Interviewer: The target is tryptophanase from Mycobacteriaceae, possibly just one domain of it, and the binder is a 70-residue minibinder.

Target sequence: MKATDRPRESTLAWDLIDHVREHLTDGERNTAFIALGVEDYPPVFRCVLEVVVRERISLPEEMVGQLRGWLEDYDRHRDFGTILARALGEPSS

Starting binder: SELARIIATIEQYYEILAFHERAVALLAELEESGADGEEIQETKDKIALLEVDAPILKVAIEKRIARYLQ

Predicted complex (target, then binder):
């Protein structure tokens, strides 16, 4: 579970950061790279989703699917469900 | 790739060092000019965060390099 999640989480977190790279503030970039460096991926996902909402960035369908899969965990759904819905709903609406 | 991720993290480490240097210089300027206490405290808080973050990221880089070179 946690150990088997790490390769998928790591790849997704880095891919998401690469996708929004041009929109990160200096503080957001610092926070994201610290989290990536210590392999603590939920803060990276929150940072990216907040940027996606703010900048109205369109996420590729593959990344959306990976995020939805990551959210099937109960605690993650509770903590991230609303921000993900906002990130996905605004670009497609 | 892992190499590209290591390089990007190293680049961010040096960005943190540059941000720290600029924040320290800004704090000195704010204190000399008698700036608002809130602005001074915000700058002190940024410096403290950068001082915590820099060694954390440095250790992370060293670990990732060691893993990569195995």
């Amino acid at each position: 579970m946690k150990a088997t999640d790490r390769p998928r989480e790591s790849t997704l977190a880095w891919d998401l950061i690469d996708h929004v790279r041009e929109h990160l503030t200096d503080g957001e970039r610092n926070t994201a790279f610290i989290a990536l460096g210590v392999e603590d991926y939920p803060p990276v996902f929150r940072c990216v989703l907040e940027v996606v909402v703010r900048e109205r960035i369109s996420l590729p369908e593959e990344m959306v699917g990976q995020l939805r899969g990551w959210l099937e965990d109960y605690d993650r759904h509770r903590d991230f469900g609303t921000i993900l819905a906002r990130a996905l709903g605004e670009p497609s609406s | 790739s892992e190499l590209a991720r290591i390089i990007a993290t190293i680049e961010q480490y040096y960005e943190i060092l540059a941000f720290h240097e600029r924040a320290v210089a800004l704090l000195a300027e704010l204190e000399e000019s008698g700036a608002d206490g809130e602005e001074i405290q915000e700058t002190k808080d940024k410096i403290a965060l950068l001082e915590v973050d820099a060694p954390i990221l440095k250790v992370a880089i060293e670990k990732r390099i060691a893993r990569y070179l195995q």

Where do they meet?

Designer: Two binder helices lie against a mostly helical site, including the target's W14 and its stretch from D26 to E39. All structures and outcomes here are computed predictions, untested by experiment. Each mutant is compared with the parent sequence, meaning the best design so far.

Interviewer: L57, on the binder's second helix, rests against the target's F33 and I34. Could you tell me whether L57W weakens binding?

Designer: Yes, it is predicted to be far weaker. No reliable placement of the binder emerges, so I can only infer that tryptophan is too bulky for this hydrophobic patch.

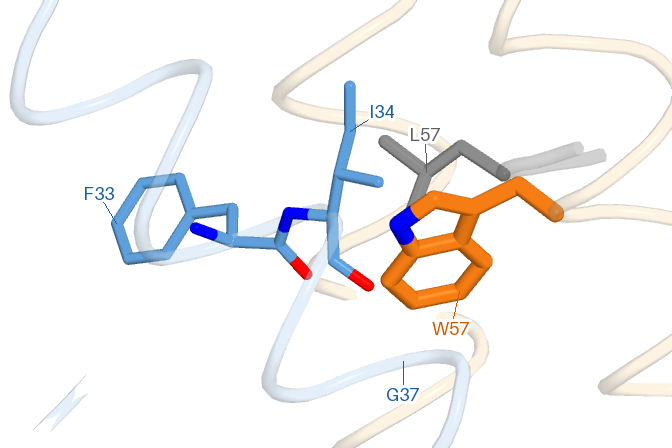
L57W beside target F33, I34 and G37, with the old side chain gray, the new one orange and target residues blue. These views use one predicted model apiece and draw its polar contacts as dashes; the text goes by what most predictions agree on, which may be fewer bonds.

Interviewer: Gain, loss or no change from L57V, at the same patch?

Designer: A large predicted loss, again without a dependable pose. Valine may fall short of F33 and I34, and it suits helices less well. Together, these mutants suggest that leucine's size and shape matter.

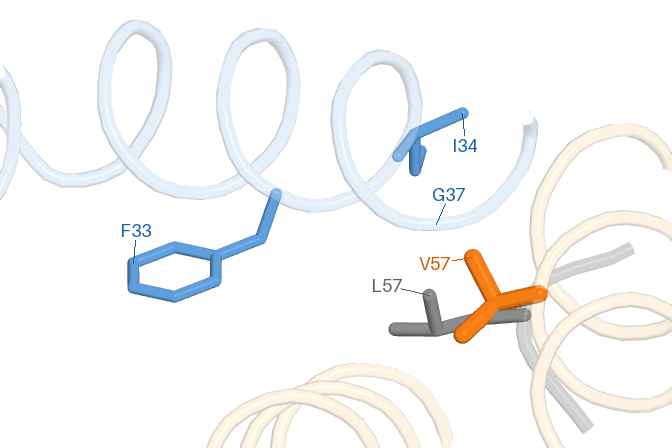
L57V with target F33, I34 and G37.

Interviewer: Nearby, the binder's D53 touches target I34. Is complex formation favoured or disfavoured by D53I?

Designer: Strongly disfavoured in the prediction, which leaves the docking uncertain. Isoleucine seems a natural partner for I34, so the contacts don't explain this.

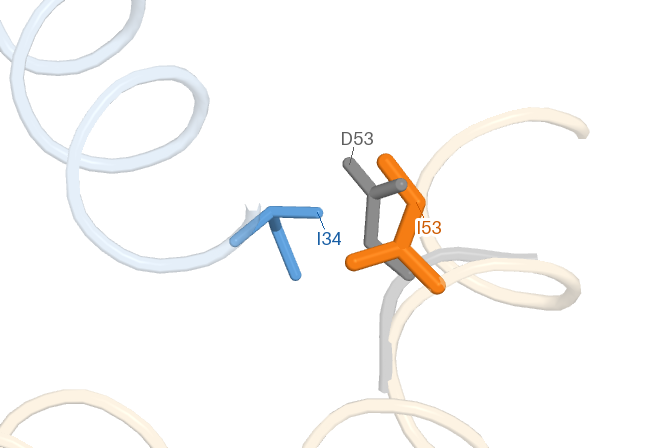
D53I overlaid on the parent pose, beside target I34.

Interviewer: F19, on the binder's first helix, lies against target D26 and N30. Would binding be better or worse after F19K?

Designer: Much worse, as modelled, with no settled arrangement. Lysine could in principle pair with D26, but opposite charges may achieve little without suitable geometry.

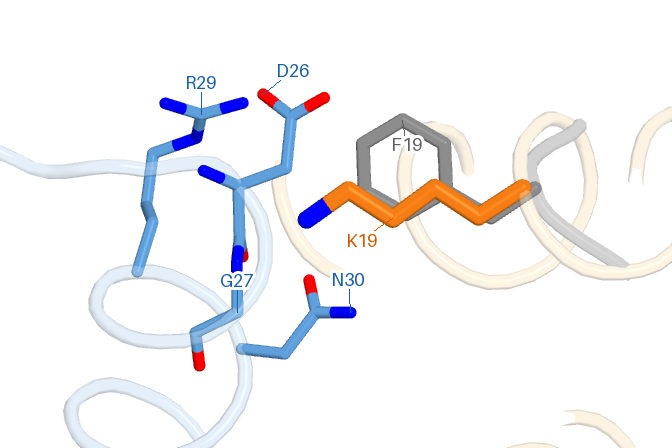
F19K overlaid on the parent pose, near target D26, R29 and N30.

Interviewer: Is F19R, facing that same D26 and N30, a neutral mutation?

Designer: No, it's predicted to be highly detrimental, and no trustworthy complex appears. Perhaps both long, positive side chains sit poorly near the target's R29.

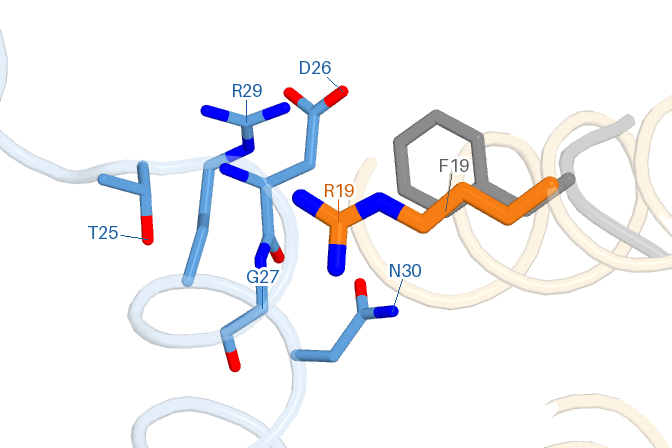
F19R overlaid on the parent pose, near target D26, R29 and N30.

Interviewer: The binder's R5, early in the first helix, leans on target W14. Would I regret ordering R5W?

Designer: Probably; computed binding gets far worse, and the binder's position becomes unclear. Arginine can lie along an aromatic ring in a way that a bulkier, stiffer tryptophan may not manage here.

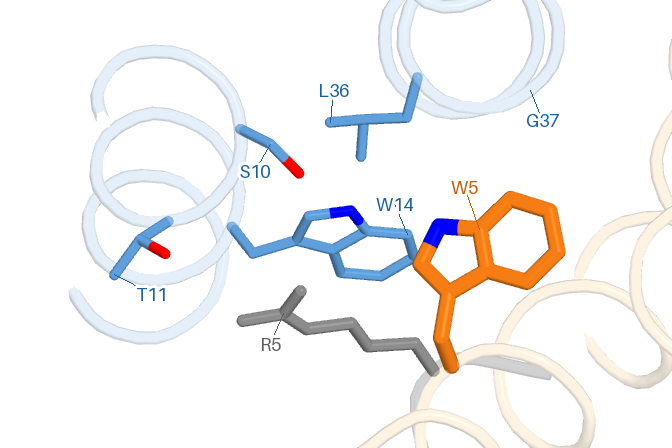
R5W overlaid on the parent pose, near target S10, T11 and W14.

Interviewer: I16, on the binder's first helix, only grazes target N30 and I34. I wonder whether I16E makes a weaker binder.

Designer: Yes, a much weaker one is expected, with no convincing pose. A charge at this spot may lose contact with water without finding a partner.

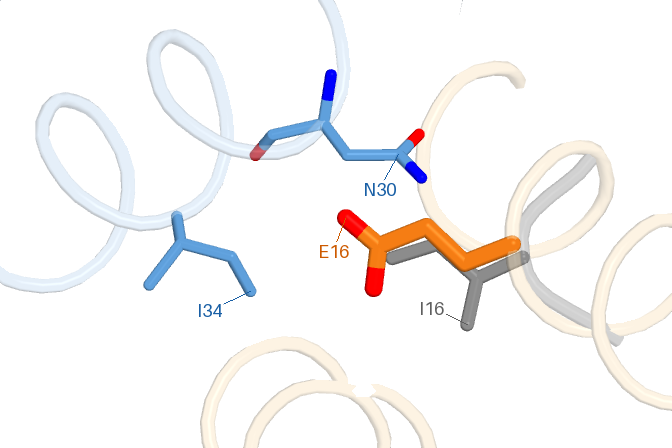
I16E overlaid on the parent pose, beside target N30 and I34.

Interviewer: And uncharged I16Q, at that same light contact: gain, loss or no change?

Designer: A large computed loss, with the placement again unresolved. Charge alone can't explain both results, so isoleucine's hydrophobic bulk probably matters more than its slight contact suggests.

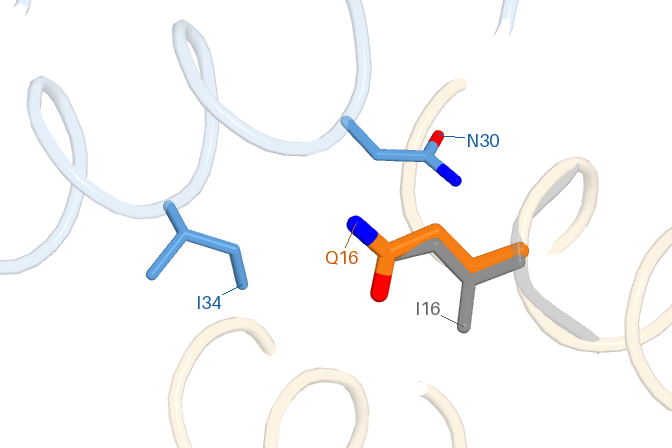
I16Q overlaid on the parent pose, beside target N30 and I34.

Interviewer: R64, on the binder's second helix, just brushes target W14 and E39. Does R64N favour or disfavour the complex?

Designer: It favours it, by prediction, and this mutant becomes the parent sequence. N64 hydrogen-bonds to the backbone of target G37. Elsewhere, the binder's A8 trades target F33 for W14, which the binder's T9 now touches too. A short side chain with a defined hydrogen bond plausibly anchors the helix better than a loosely engaged arginine.

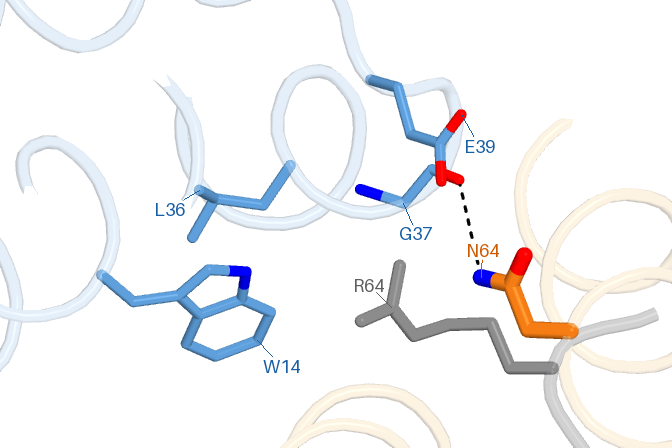
R64N with target W14, G37 and E39.

Interviewer: In this parent sequence, the binder's I16 sits against target N30 and I34. Better or worse binding after I16V?

Designer: Far worse, the prediction says, with no clear binding mode. Valine is just one carbon smaller, suggesting that this position needs reach as well as hydrophobicity.

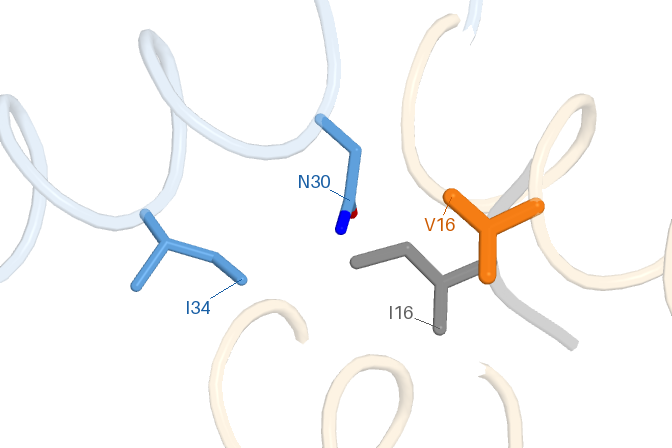
I16V with target N30 and I34.

Interviewer: Q12, on the binder's first helix, hydrogen-bonds to target R29 and N30 and presses against R29 and F33. Is Q12Y neutral for binding?

Designer: No, it's modelled as very harmful. There is no reliable pose to inspect, but tyrosine may be too large to fit while keeping those hydrogen bonds.

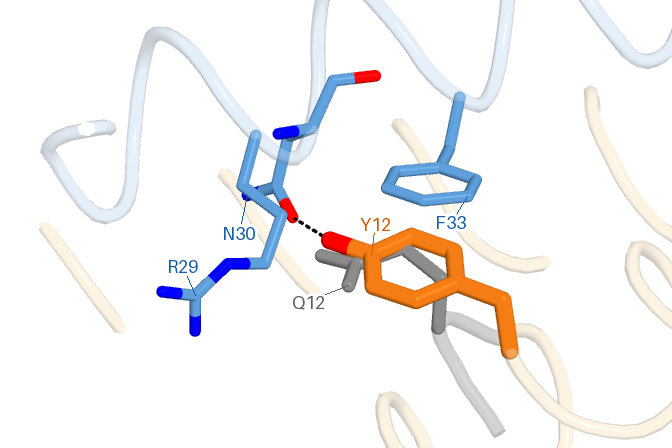
Q12Y with target R29, N30 and F33.

Interviewer: A60, on the binder's second helix, nestles against target G37 and V38. Is A60N an order I'd regret?

Designer: Probably; expected binding drops sharply, and the docking is left in doubt. Glycine lets a helix approach closely, likely leaving room for little more than alanine's methyl group.

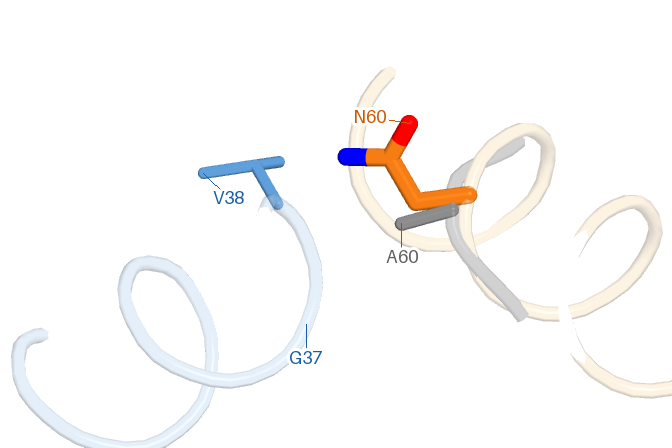
A60N overlaid on the parent pose, beside target G37 and V38.

Interviewer: Back to the binder's F19, lying against target D26 and N30. Might F19Q weaken binding?

Designer: No, predicted binding is far stronger, in fact, and F19Q joins R64N in the parent sequence. Q19 keeps the contact with D26 and adds a hydrogen bond to N30. A neutral amide probably suits this polar patch better than a phenyl ring or a positive charge, although the lysine and arginine mutants lack R64N. The binder's E15 also comes near the similarly negative D26, apparently a tolerable cost.

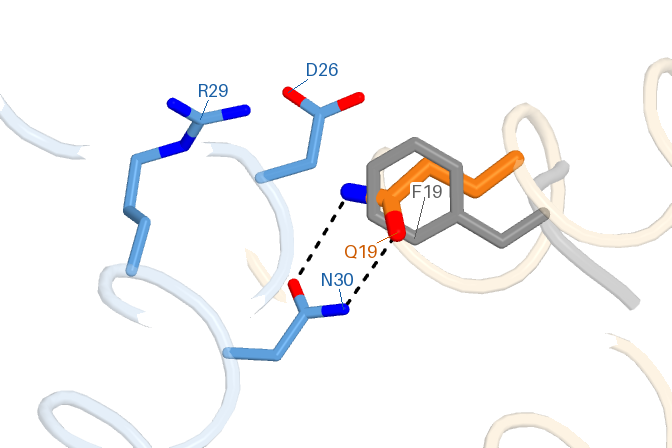
F19Q with target D26, R29 and N30.

Interviewer: The binder's R5 now hydrogen-bonds to target S10 as well as leaning on W14. Gain, loss or no change from R5G?

Designer: A large predicted loss, without a credible placement. Glycine has no side chain to make either contact, and it may also loosen the helix.

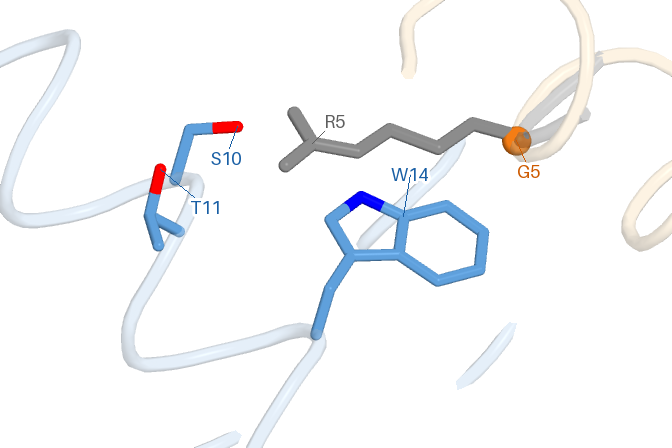
R5G overlaid on the parent pose, near target S10, T11 and W14.

Interviewer: R5Q puts an amide in place of that partner for S10 and W14. Is the complex favoured or disfavoured?

Designer: Heavily disfavoured, as computed. Q5 makes no lasting contact with the target, the binder shifts, and its E15 is no longer close to target D26. Glutamine presumably lacks the reach and positive charge that suit arginine to this spot.

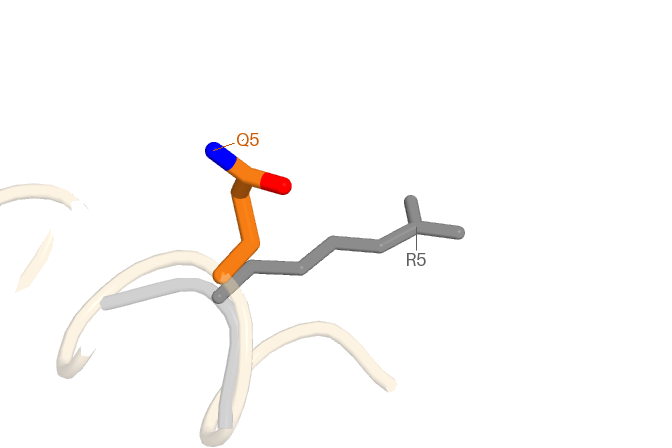
R5Q with the parent binder laid onto the new pose, and no target residue close enough to draw.

Interviewer: The binder's Q12 still bonds to target R29 and N30 and touches F33. Would binding be better or worse after Q12H?

Designer: Neither; it is predicted to be similar, and the parent sequence keeps Q12. H12 contacts all three residues and retains the hydrogen bond to N30, though not the one to R29. That suggests the R29 bond is replaceable.

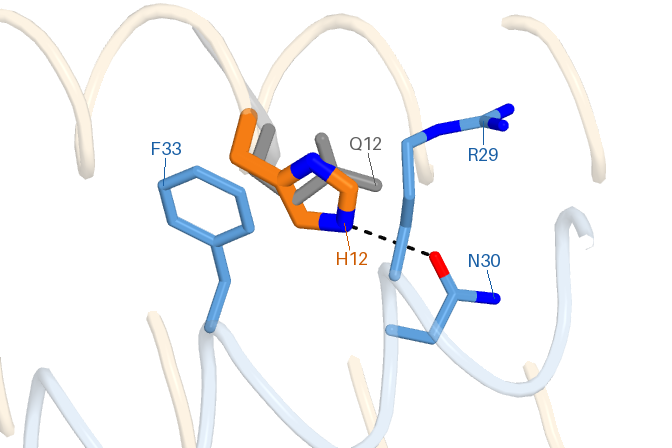
Q12H with target R29, N30 and F33.

Interviewer: Is Q12L, replacing that same glutamine among R29, N30 and F33, a neutral mutation?

Designer: No, it's severely detrimental in the prediction. L12 touches all three target residues but hydrogen-bonds to none. Taken with histidine and tyrosine, this points to a need for a modestly sized side chain that can bond to N30.

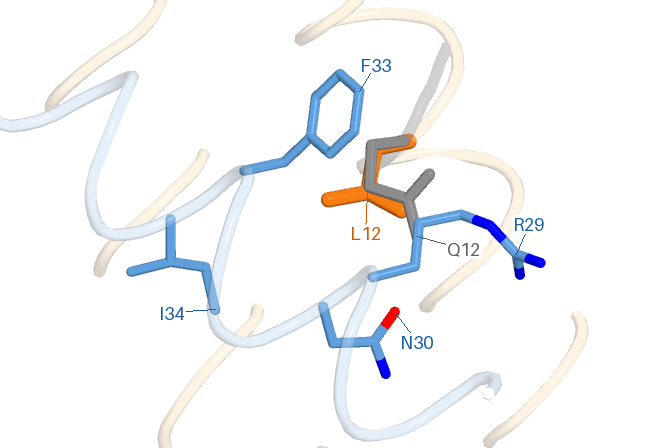
Q12L with target R29, N30, F33 and I34.

Interviewer: Which design ranks highest overall?

Designer: The one carrying R64N and F19Q. It is predicted to bind far better than the starting design, and its interface is modelled with confidence.

Its sequence: SELARIIATIEQYYEILAQHERAVALLAELEESGADGEEIQETKDKIALLEVDAPILKVAIEKNIARYLQ

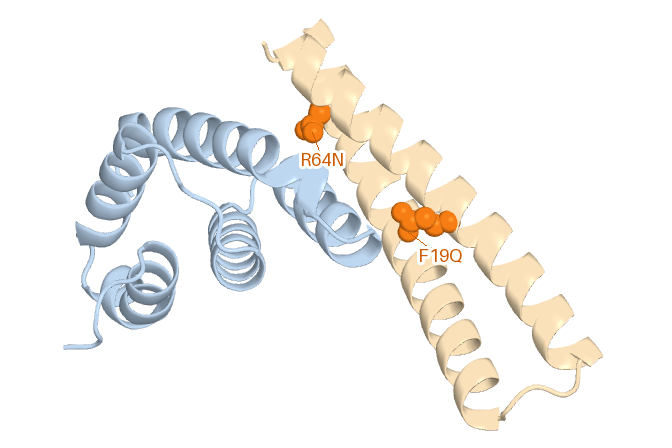
The whole final complex, with the target pale blue, the binder pale orange and the mutated side chains Q19 and N64 as orange spheres.

Interviewer: So what does this target want from a binder?

Designer: On the binder's first helix, the predictions favour neutral hydrogen-bonding partners for target N30: glutamine at 19, and glutamine or histidine at 12. Between them they favour isoleucine at 16 over shorter or polar residues. Arginine at 5 engages target S10 and W14, while the binder's A8 and T9 also rest on W14, and its E15 forms a salt bridge with target R29.

On the second helix, they favour keeping D53 and L57 against target I34, a small alanine at 60 against target G37, and asparagine at 64 to bond with that glycine's backbone. The binder's R67 adds a salt bridge to target E39, though no mutant tests its worth, or that of A8, T9 or E15.

The predictions disfavour the large aromatics tried at 5, 12 and 57, extra bulk at 60, shorter side chains at 5, 16 and 57, positive charge at 19, and purely hydrophobic replacements at 12 and 53. Overall, they favour closely fitting side chains, with hydrogen bonds where the target offers a polar partner.